The site considered here, on a radical SAM protein from Pseudomonas, poses a mixed chemical problem. Its strands offer backbone groups that need hydrogen-bond partners, its helices present nonpolar side chains that need covering, and its loops carry charges. A 69-residue minibinder has to accommodate all three with one fold. All structures and binding outcomes described here are computational estimates, and none has been measured.

The target sequence, which may be a single domain of the protein, is: MTADVMANIERGYSALFVHDDPRVEALVLDGGVLQPFDSGQTATPDQCQADRNDLLLSGHLTLGAACPAFCGCCYPGLADLYRHAMAWDGGVDAVISADPLPERKRYLAWGRRVLRRAGVGLSAQVATFPRAMIDALGAVRRQQVQQWLGQPLQAQPFAGSQRPLRFIAIDDLVHQPFDEPCDVLNAFLGFHYDEHSFVLSESDCATPLLSAHLWGLRSEHVHGQPYVAGVNDYLKRARVRMQRKQMSPSLQREALAAWQGADQLAQRRQRARDLAAQAYGLSEAQLICLLFAPFVEGGKRLEQFLRRCHPGMLVALPYMHKALREQRAPEPVVQWLVSIGGLPLSTLQALYRLEAEALSPSLNHPTHGQCFGRAAAHR

The starting binder is: MRLLLSFNFPDGFSLHIFIKLPDDADPEKIERVLEIIMRLIDAVSSGRASPEEIREIIEELKEALREVR

A model of the two together, with the target as the first chain:
Amino acid sequence: MTADVMANIERGYSALFVHDDPRVEALVLDGGVLQPFDSGQTATPDQCQADRNDLLLSGHLTLGAACPAFCGCCYPGLADLYRHAMAWDGGVDAVISADPLPERKRYLAWGRRVLRRAGVGLSAQVATFPRAMIDALGAVRRQQVQQWLGQPLQAQPFAGSQRPLRFIAIDDLVHQPFDEPCDVLNAFLGFHYDEHSFVLSESDCATPLLSAHLWGLRSEHVHGQPYVAGVNDYLKRARVRMQRKQMSPSLQREALAAWQGADQLAQRRQRARDLAAQAYGLSEAQLICLLFAPFVEGGKRLEQFLRRCHPGMLVALPYMHKALREQRAPEPVVQWLVSIGGLPLSTLQALYRLEAEALSPSLNHPTHGQCFGRAAAHR
Amino acid sequence: MRLLLSFNFPDGFSLHIFIKLPDDADPEKIERVLEIIMRLIDAVSSGRASPEEIREIIEELKEALREVR
Repeated sequence: MTADVMANIERGYSALFVHDDPRVEALVLDGGVLQPFDSGQTATPDQCQADRNDLLLSGHLTLGAACPAFCGCCYPGLADLYRHAMAWDGGVDAVISADPLPERKRYLAWGRRVLRRAGVGLSAQVATFPRAMIDALGAVRRQQVQQWLGQPLQAQPFAGSQRPLRFIAIDDLVHQPFDEPCDVLNAFLGFHYDEHSFVLSESDCATPLLSAHLWGLRSEHVHGQPYVAGVNDYLKRARVRMQRKQMSPSLQREALAAWQGADQLAQRRQRARDLAAQAYGLSEAQLICLLFAPFVEGGKRLEQFLRRCHPGMLVALPYMHKALREQRAPEPVVQWLVSIGGLPLSTLQALYRLEAEALSPSLNHPTHGQCFGRAAAHR
Repeated sequence: MRLLLSFNFPDGFSLHIFIKLPDDADPEKIERVLEIIMRLIDAVSSGRASPEEIREIIEELKEALREVR
């Protein structure tokens, strides 16, 4: 998150009494652990490595879809937040929110799809007992991550209270539609919006700047279209999300203001490249590799990636397949795969074994417009 | 008693707050805190309340919280 996004979150917590009572806490889910929000804290090397691995994994699992590479965790992130809330301080007794019924229905539909594809039977009991659904989603996620990365989840297991958990949606109690937009953020919180704005990136785990860059690179390298066309497609999607969330026209203009001006396109592209290197340790070549997702499904797209981006490596293609199948291959080929993929060989081999049915369509579903990163914890 | 509050603003922004209240607190004081919390979440999320009204609810909540030990 940018300094401006962190400052907006801090303004929100300060305006809502968080700092006035020690019994009131702003906790975020970071590295699988609930911890206090700290607007001044920088990421540790371990957190940067985890963020890098999550980005690379999400991109491959979404078959190089640019936006889900950063946003494939809105509903998974929310489910993970609830799971940790059920363990926090012996377990929360209630979740109180004003989430509209349509958003709650989308979340439940997503959860049911995830469980169905994992072979977990859905029953009226899952719909009636939120703990059962949250636990099942956590177990499916843990199994998927373990399978794909070959390592256990660092998330704390559910060890909390057996107390009933209630979800209280104020929207159900009041039963009133919104009347008119109120500029609460500008009049009460003083939020600022730019190319790194939290509002635009609510569905992006990292930043709109990097997400738009990935859409541009995908347009350019995968589809053979202008980079700017990919950026415009990202912004069109962002506008649809803003309209769906009923954001005021003035707030939408403020959030998109940084994207005006054709002369600034090259500058934003360079800043996005620098951000990827600084925040994730990823080169542009590694980002382009990710957008092809060349290692999944038995390397189905590996040849296309090489022809378009690394034609000099085409002669090594049979040896790349051998290495990914856990067979003997020349060490320079292995080193090249690890370098361009940005992942250990064992992880690339795990991705190679994934079939189309094992890839999560919920990470690619168009209704995944609200994604909070692992560090955002739905601030 | 332990709560997770989700504040959804009309502009699409959301904040999440954790609150822990004593298990042995006066039930009437806890009920008052919960009623004020529900009013606050509705006021913020609906967009029908002015900033001044929201601040008044927040001050009422602070007072109610001080009464819960």

In the starting model, the binder's first strand pairs with the target backbone from D93 to I96, and its second with target R23 and E25. Its first helix lies against target I170, and its second against target F17 and F188. Each variant is made from the best design so far, called the parent, and compared with it.

For the L15H, R48Q and R69H variant, the predicted affinity declines sharply. In the parent, binder L15 on the second strand rests against target G12, Y13 and L16. In the binder's loops, R48 forms a salt bridge with target D179, while R69 only grazes target R23. A polar ring in a largely nonpolar patch and the loss of a charge pair are both plausible costs, but the variant has no reliable modelled placement to confirm either.

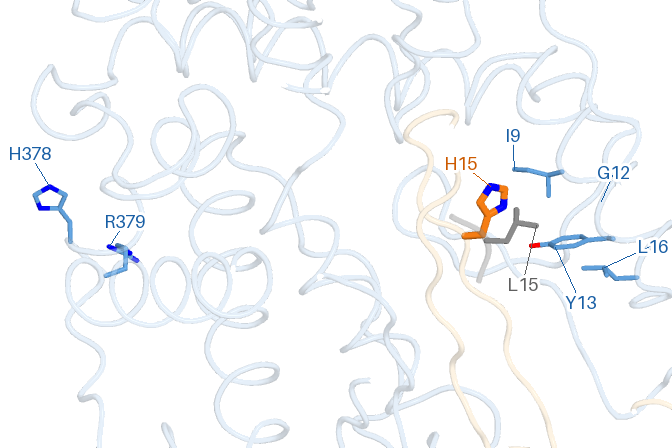
Binder mutation L15H, with the old side chain gray, the new one orange, and target residues including I9, G12, Y13 and L16 blue. The close-ups each come from a single predicted structure, whose polar contacts are dashed; a bond that most other predictions lack is treated as absent in the text.

Bearing L5Y, I41F and P51I, the binder is predicted to bind much less strongly. Binder L5, on the first strand, and I41, on the first helix, both meet target I96 in the parent, and binder P51 on the second helix touches target A187 and F188. Two aromatic rings may crowd the space around target I96, although the new complex is too uncertain to show this.

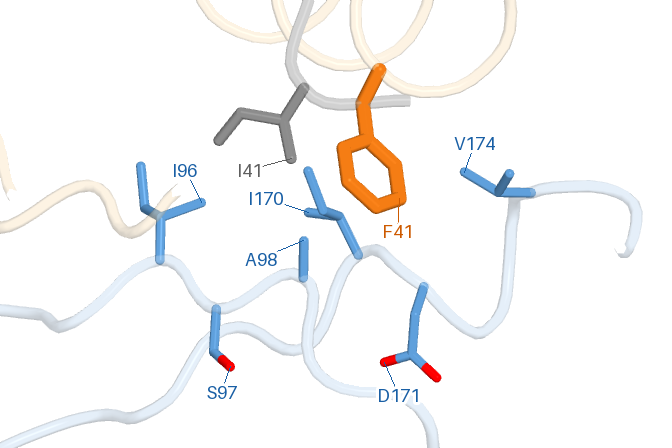
Binder mutation I41F beside target I96, S97, A98 and I170.

Judged against the parent, I37F, S45A and V68L confer greatly diminished binding in the prediction. On the binder's first helix, I37 originally just reaches target I96, and S45 skims target A98 and F178. Binder V68, near the chain's end, bonds to target R23 through its backbone. These light contacts do not explain so large a loss, and no dependable structure emerges for the variant complex.

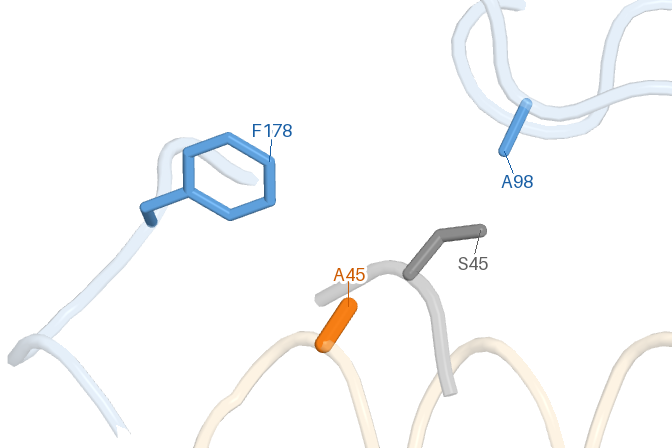
Binder mutation S45A, overlaid on the parent's pose, with target A98 and F178.

As a result of S6I and I54A, predicted affinity increases. Binder position 6, on the first strand, keeps its backbone hydrogen bond to target I96 and its contact with S97, and the isoleucine also reaches target V95. A β-branched, nonpolar residue suits both a strand and a valine neighbour, which may explain the gain. On the second helix, the smaller A54 still touches target F188. Elsewhere, binder I19 and L65 gain contact with target F17, while binder L4 leaves target Y82. Neither mutation can be credited alone, and both pass into the new parent.

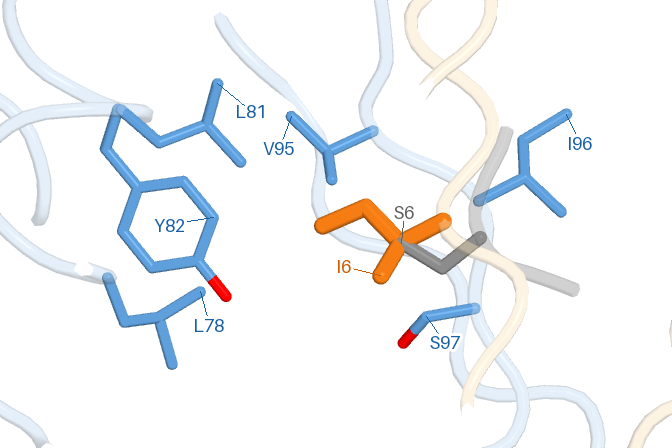
Binder mutation S6I among target L81, Y82, V95, I96 and S97.

For the L4Y, I19Y and P51I variant, the computed affinity falls steeply. In the parent's strands, L4 sits against target L81 and V95, and I19 against target F17 and V24, while binder P51 meets target A187 and F188. The tyrosines may bring too much bulk and polarity to these nonpolar contacts, but the variant cannot be placed with confidence.

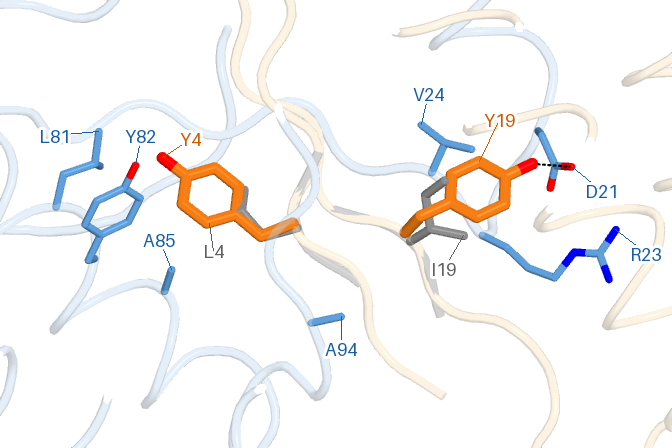
Binder mutations L4Y and I19Y with target R23, V24, L81, Y82 and A85.

Bearing R2Y and K20H, the binder is expected to bind less strongly. Both positions keep their backbone pairing with the target, but the salt bridges from binder R2 to target D89 and from binder K20 to target E25 disappear. Y2 makes hydrogen bonds to target E25 and W88, whereas H20 loses the lysine's packing against target W88 and D89. This acidic region appears to prefer long, positively charged side chains.

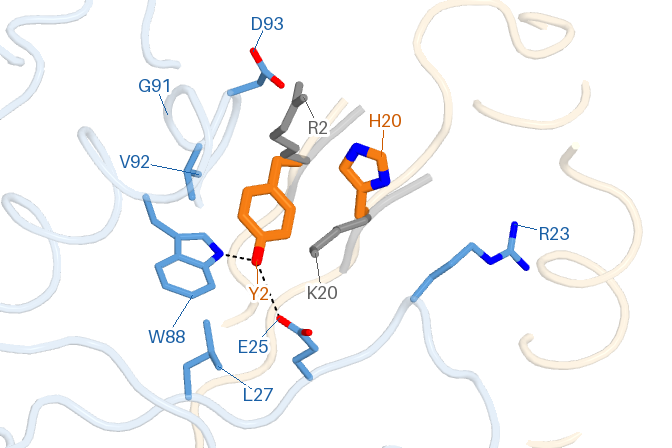
Binder mutations R2Y and K20H near target R23, E25, W88 and D93.

Relative to the parent, I17H, F18I and A54I give much weaker predicted binding. On the parent's second strand, I17 contacts target Y13, L16, F17 and V18, and F18 occupies a pocket formed by target L27, L34, A85, W88 and V92. Histidine is probably too polar for the first site and isoleucine too small for the second, while A54I restores the original residue beside target F188. Without a credible model of the complex, their contributions remain unresolved.

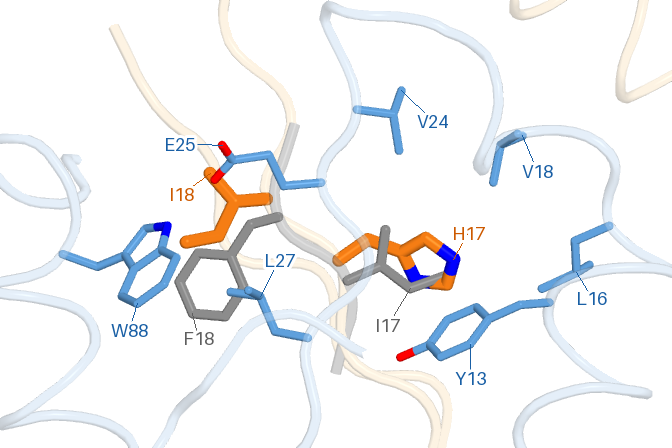
Binder mutations F18I and I17H with target Y13, L16, V18, L27 and W88.

As a result of D11G and P51R, modelled affinity decreases. Binder loop residue D11 only brushes target V199, L200 and K245, and glycine likewise scarcely reaches target S197. Binder R51 gains a hydrogen bond to the backbone of target A187 but gives up the proline's contact with F188. Binder I6 and I41 also lose target S97. Lost packing and a more flexible loop may outweigh the gains, which include binder F9 meeting target F191.

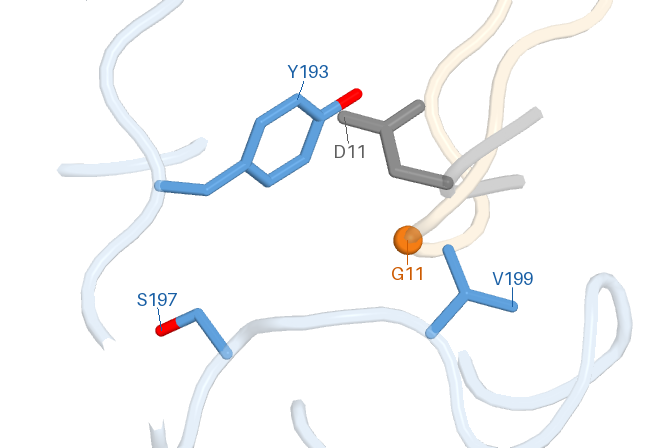
Binder mutation D11G, with the parent overlaid on the variant's pose, near target Y193, S197 and V199.

For the L4K, F7V and A54Q variant, predicted affinity drops far below the parent's. All three positions originally face nonpolar partners: binder L4 meets target L81 and V95, binder F7 meets target L16, and binder A54 meets target F188. Burying a lysine could be costly, as could shrinking the ring or adding an amide, though no trustworthy arrangement is available to distinguish these explanations.

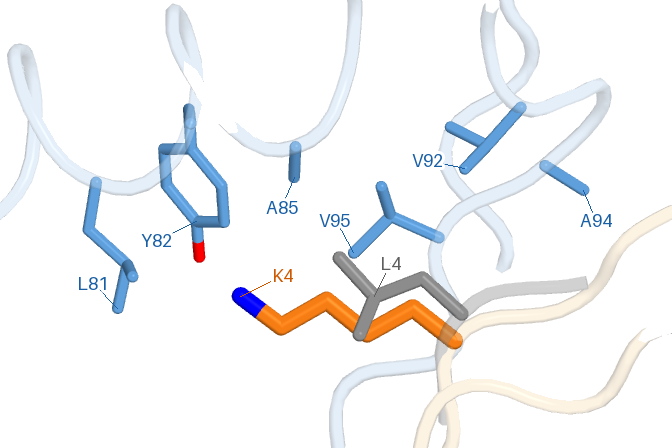
Binder mutation L4K among target L81, Y82, A85 and V95.

Bearing N8P, D11N and I58V, the binder is predicted to bind more strongly. Where D11 hardly engages the target, binder N11 lies against target L185, Y193 and M247 and hydrogen-bonds to Y193. A neutral amide is plausibly easier to bury there than a carboxylate. Binder P8 gives up the asparagine's hydrogen bond to target D99, and V58 retains contact with target L16, F17 and F188. Farther away, binder H16 gains hydrogen bonds to target E202, while binder I17 loses target Y13 and L16. The benefit belongs to the three mutations jointly, and all are carried forward.

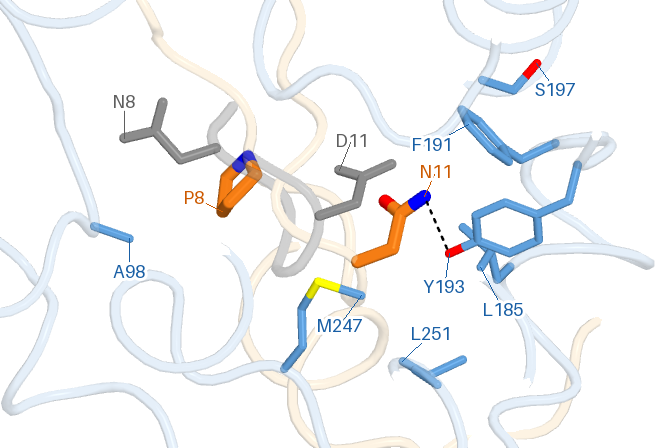
Binder mutations D11N and N8P with target A98, L185, Y193 and M247.

Judged against this new parent, L4Y and V58L confer greatly diminished computed binding. Binder Y4 preserves the strand pairing and the contact with target V95, but exchanges target L81 for Y82, A85 and V92. Binder I6 loses target V95, and binder H16 loses target L81 and its backbone bond to E202. Since L58 keeps the valine's partners, the tyrosine may be disturbing its neighbours, but a cost from the leucine cannot be excluded.

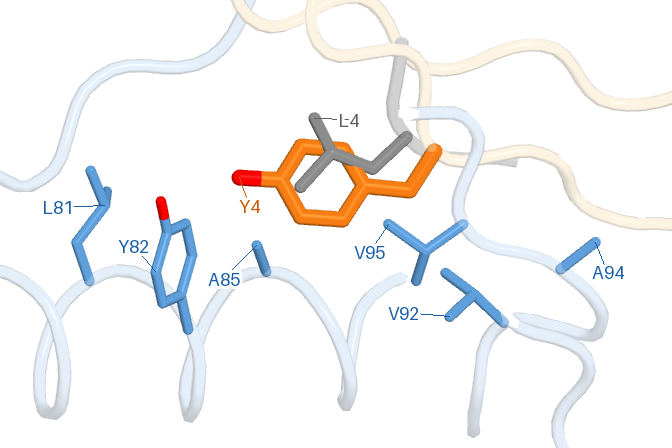
Binder mutation L4Y beside target L81, Y82, A85, V92 and V95.

With A54N and R55K, predicted affinity roughly holds. Both positions on the binder's second helix still touch target F188, although lysine lacks the arginine's hydrogen bond to the backbone of target A187. This part of the helix seems to tolerate some variation, and the parent is retained.

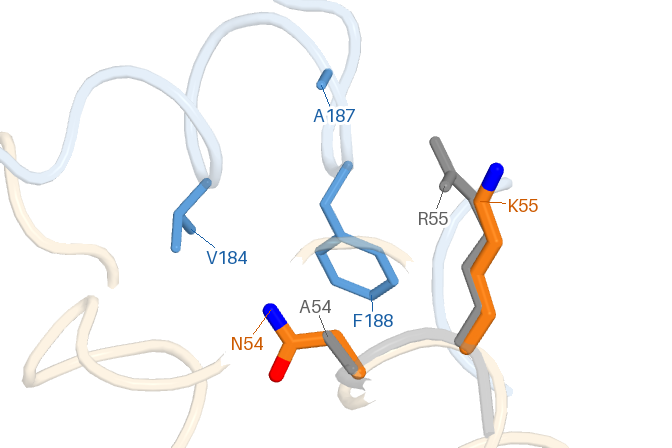
Binder mutations R55K and A54N near target V184, A187 and F188.

For the R2H and L4W variant, the modelled affinity declines. Binder H2 hydrogen-bonds to target D89 but no longer forms a salt bridge. Binder W4 trades target L81 for Y82 and A85, much as tyrosine does. Binder H16 also loses its hydrogen bonds to target E202, and binder F18 its contact with target L34. The missing charge, the added bulk or both could be responsible.

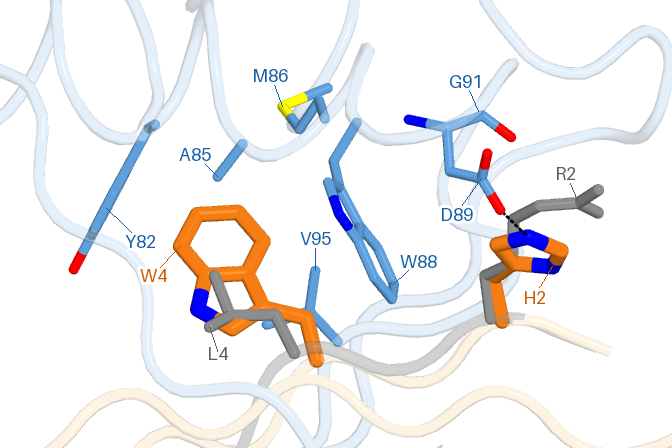
Binder mutations R2H and L4W with target Y82, A85, W88, D89 and V95.

Bearing I17Y, F18Y and K20I, the binder is expected to bind far less strongly. Binder Y17 hydrogen-bonds to the target backbone at L16 and F17, and Y18 does so at target W88 and G91. However, Y18 loses target L34 and A85 in the pocket, and I20 forfeits the lysine's salt bridges to target E25 and D89. The new hydrogen bonds apparently fail to repay the lost packing and charge pairing.

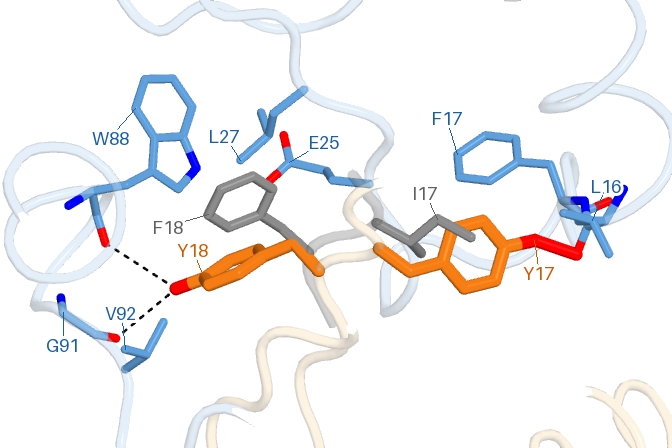
Binder mutations F18Y and I17Y among target L16, F17, L27, W88 and G91.

Compared with the parent, F18V, L40W and D42T give much poorer predicted binding. Binder V18 keeps its backbone bond to target E25 but, of the pocket residues, reaches only L27. On the first helix, W40 gains packing against target L16 and V18, while T42 loses the aspartate's contact with target V174 and its hydrogen bonds to H175. An underfilled pocket is a likely contributor, but the whole binder shifts, so the cause remains uncertain.

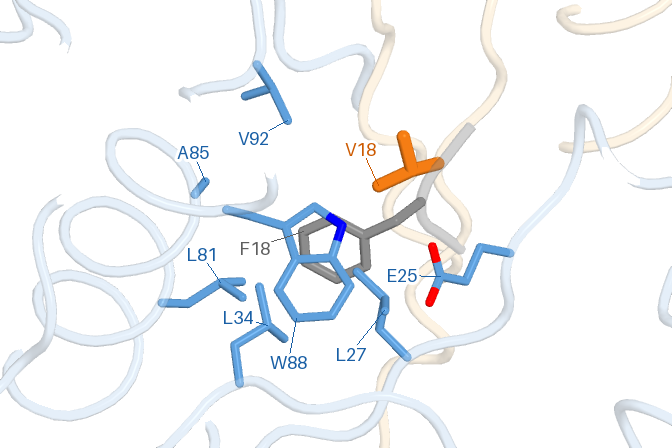
Binder mutation F18V with target L27, L34, A85, W88 and V92.

The best design overall carries S6I, N8P, D11N, I54A and I58V. It has a confidently modelled interface and is predicted to bind far better than the starting binder.

Its sequence is: MRLLLIFPFPNGFSLHIFIKLPDDADPEKIERVLEIIMRLIDAVSSGRASPEEAREIVEELKEALREVR

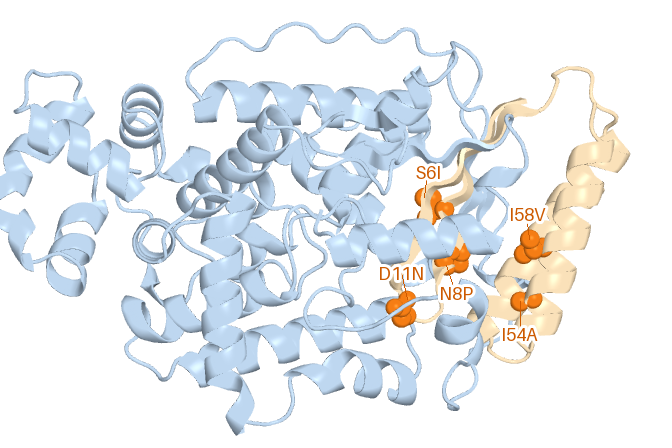
The whole final complex, with the target pale blue, the binder pale orange and the side chains that differ from the start as orange spheres.

For this target, the predictions favor a binder whose two strands pair with the target backbone and carry closely fitted nonpolar side chains. These include leucine at binder position 4 and isoleucine at 6 beside target V95, aliphatic residues at binder positions 15, 17 and 19, and phenylalanine at 18 in the pocket lined by target L27 and W88. They also favor positive charges at binder positions 2 and 20, facing target D89 and E25, and a neutral amide at 11 near target Y193. The binder's helices extend the nonpolar cover over target I170, F17 and F188, with some latitude at binder positions 54 and 55.

The predictions disfavor variants with an aromatic or charged residue at binder position 4, a smaller or hydroxylated one at 18, polar rings at 15, 17 or 19, or a lost positive charge at 2 or 20. Because every variant combines mutations, these preferences are inferences, strongest where they recur. Together they favor preserving close packing and salt bridges over adding bulk or hydrogen bonds at their expense.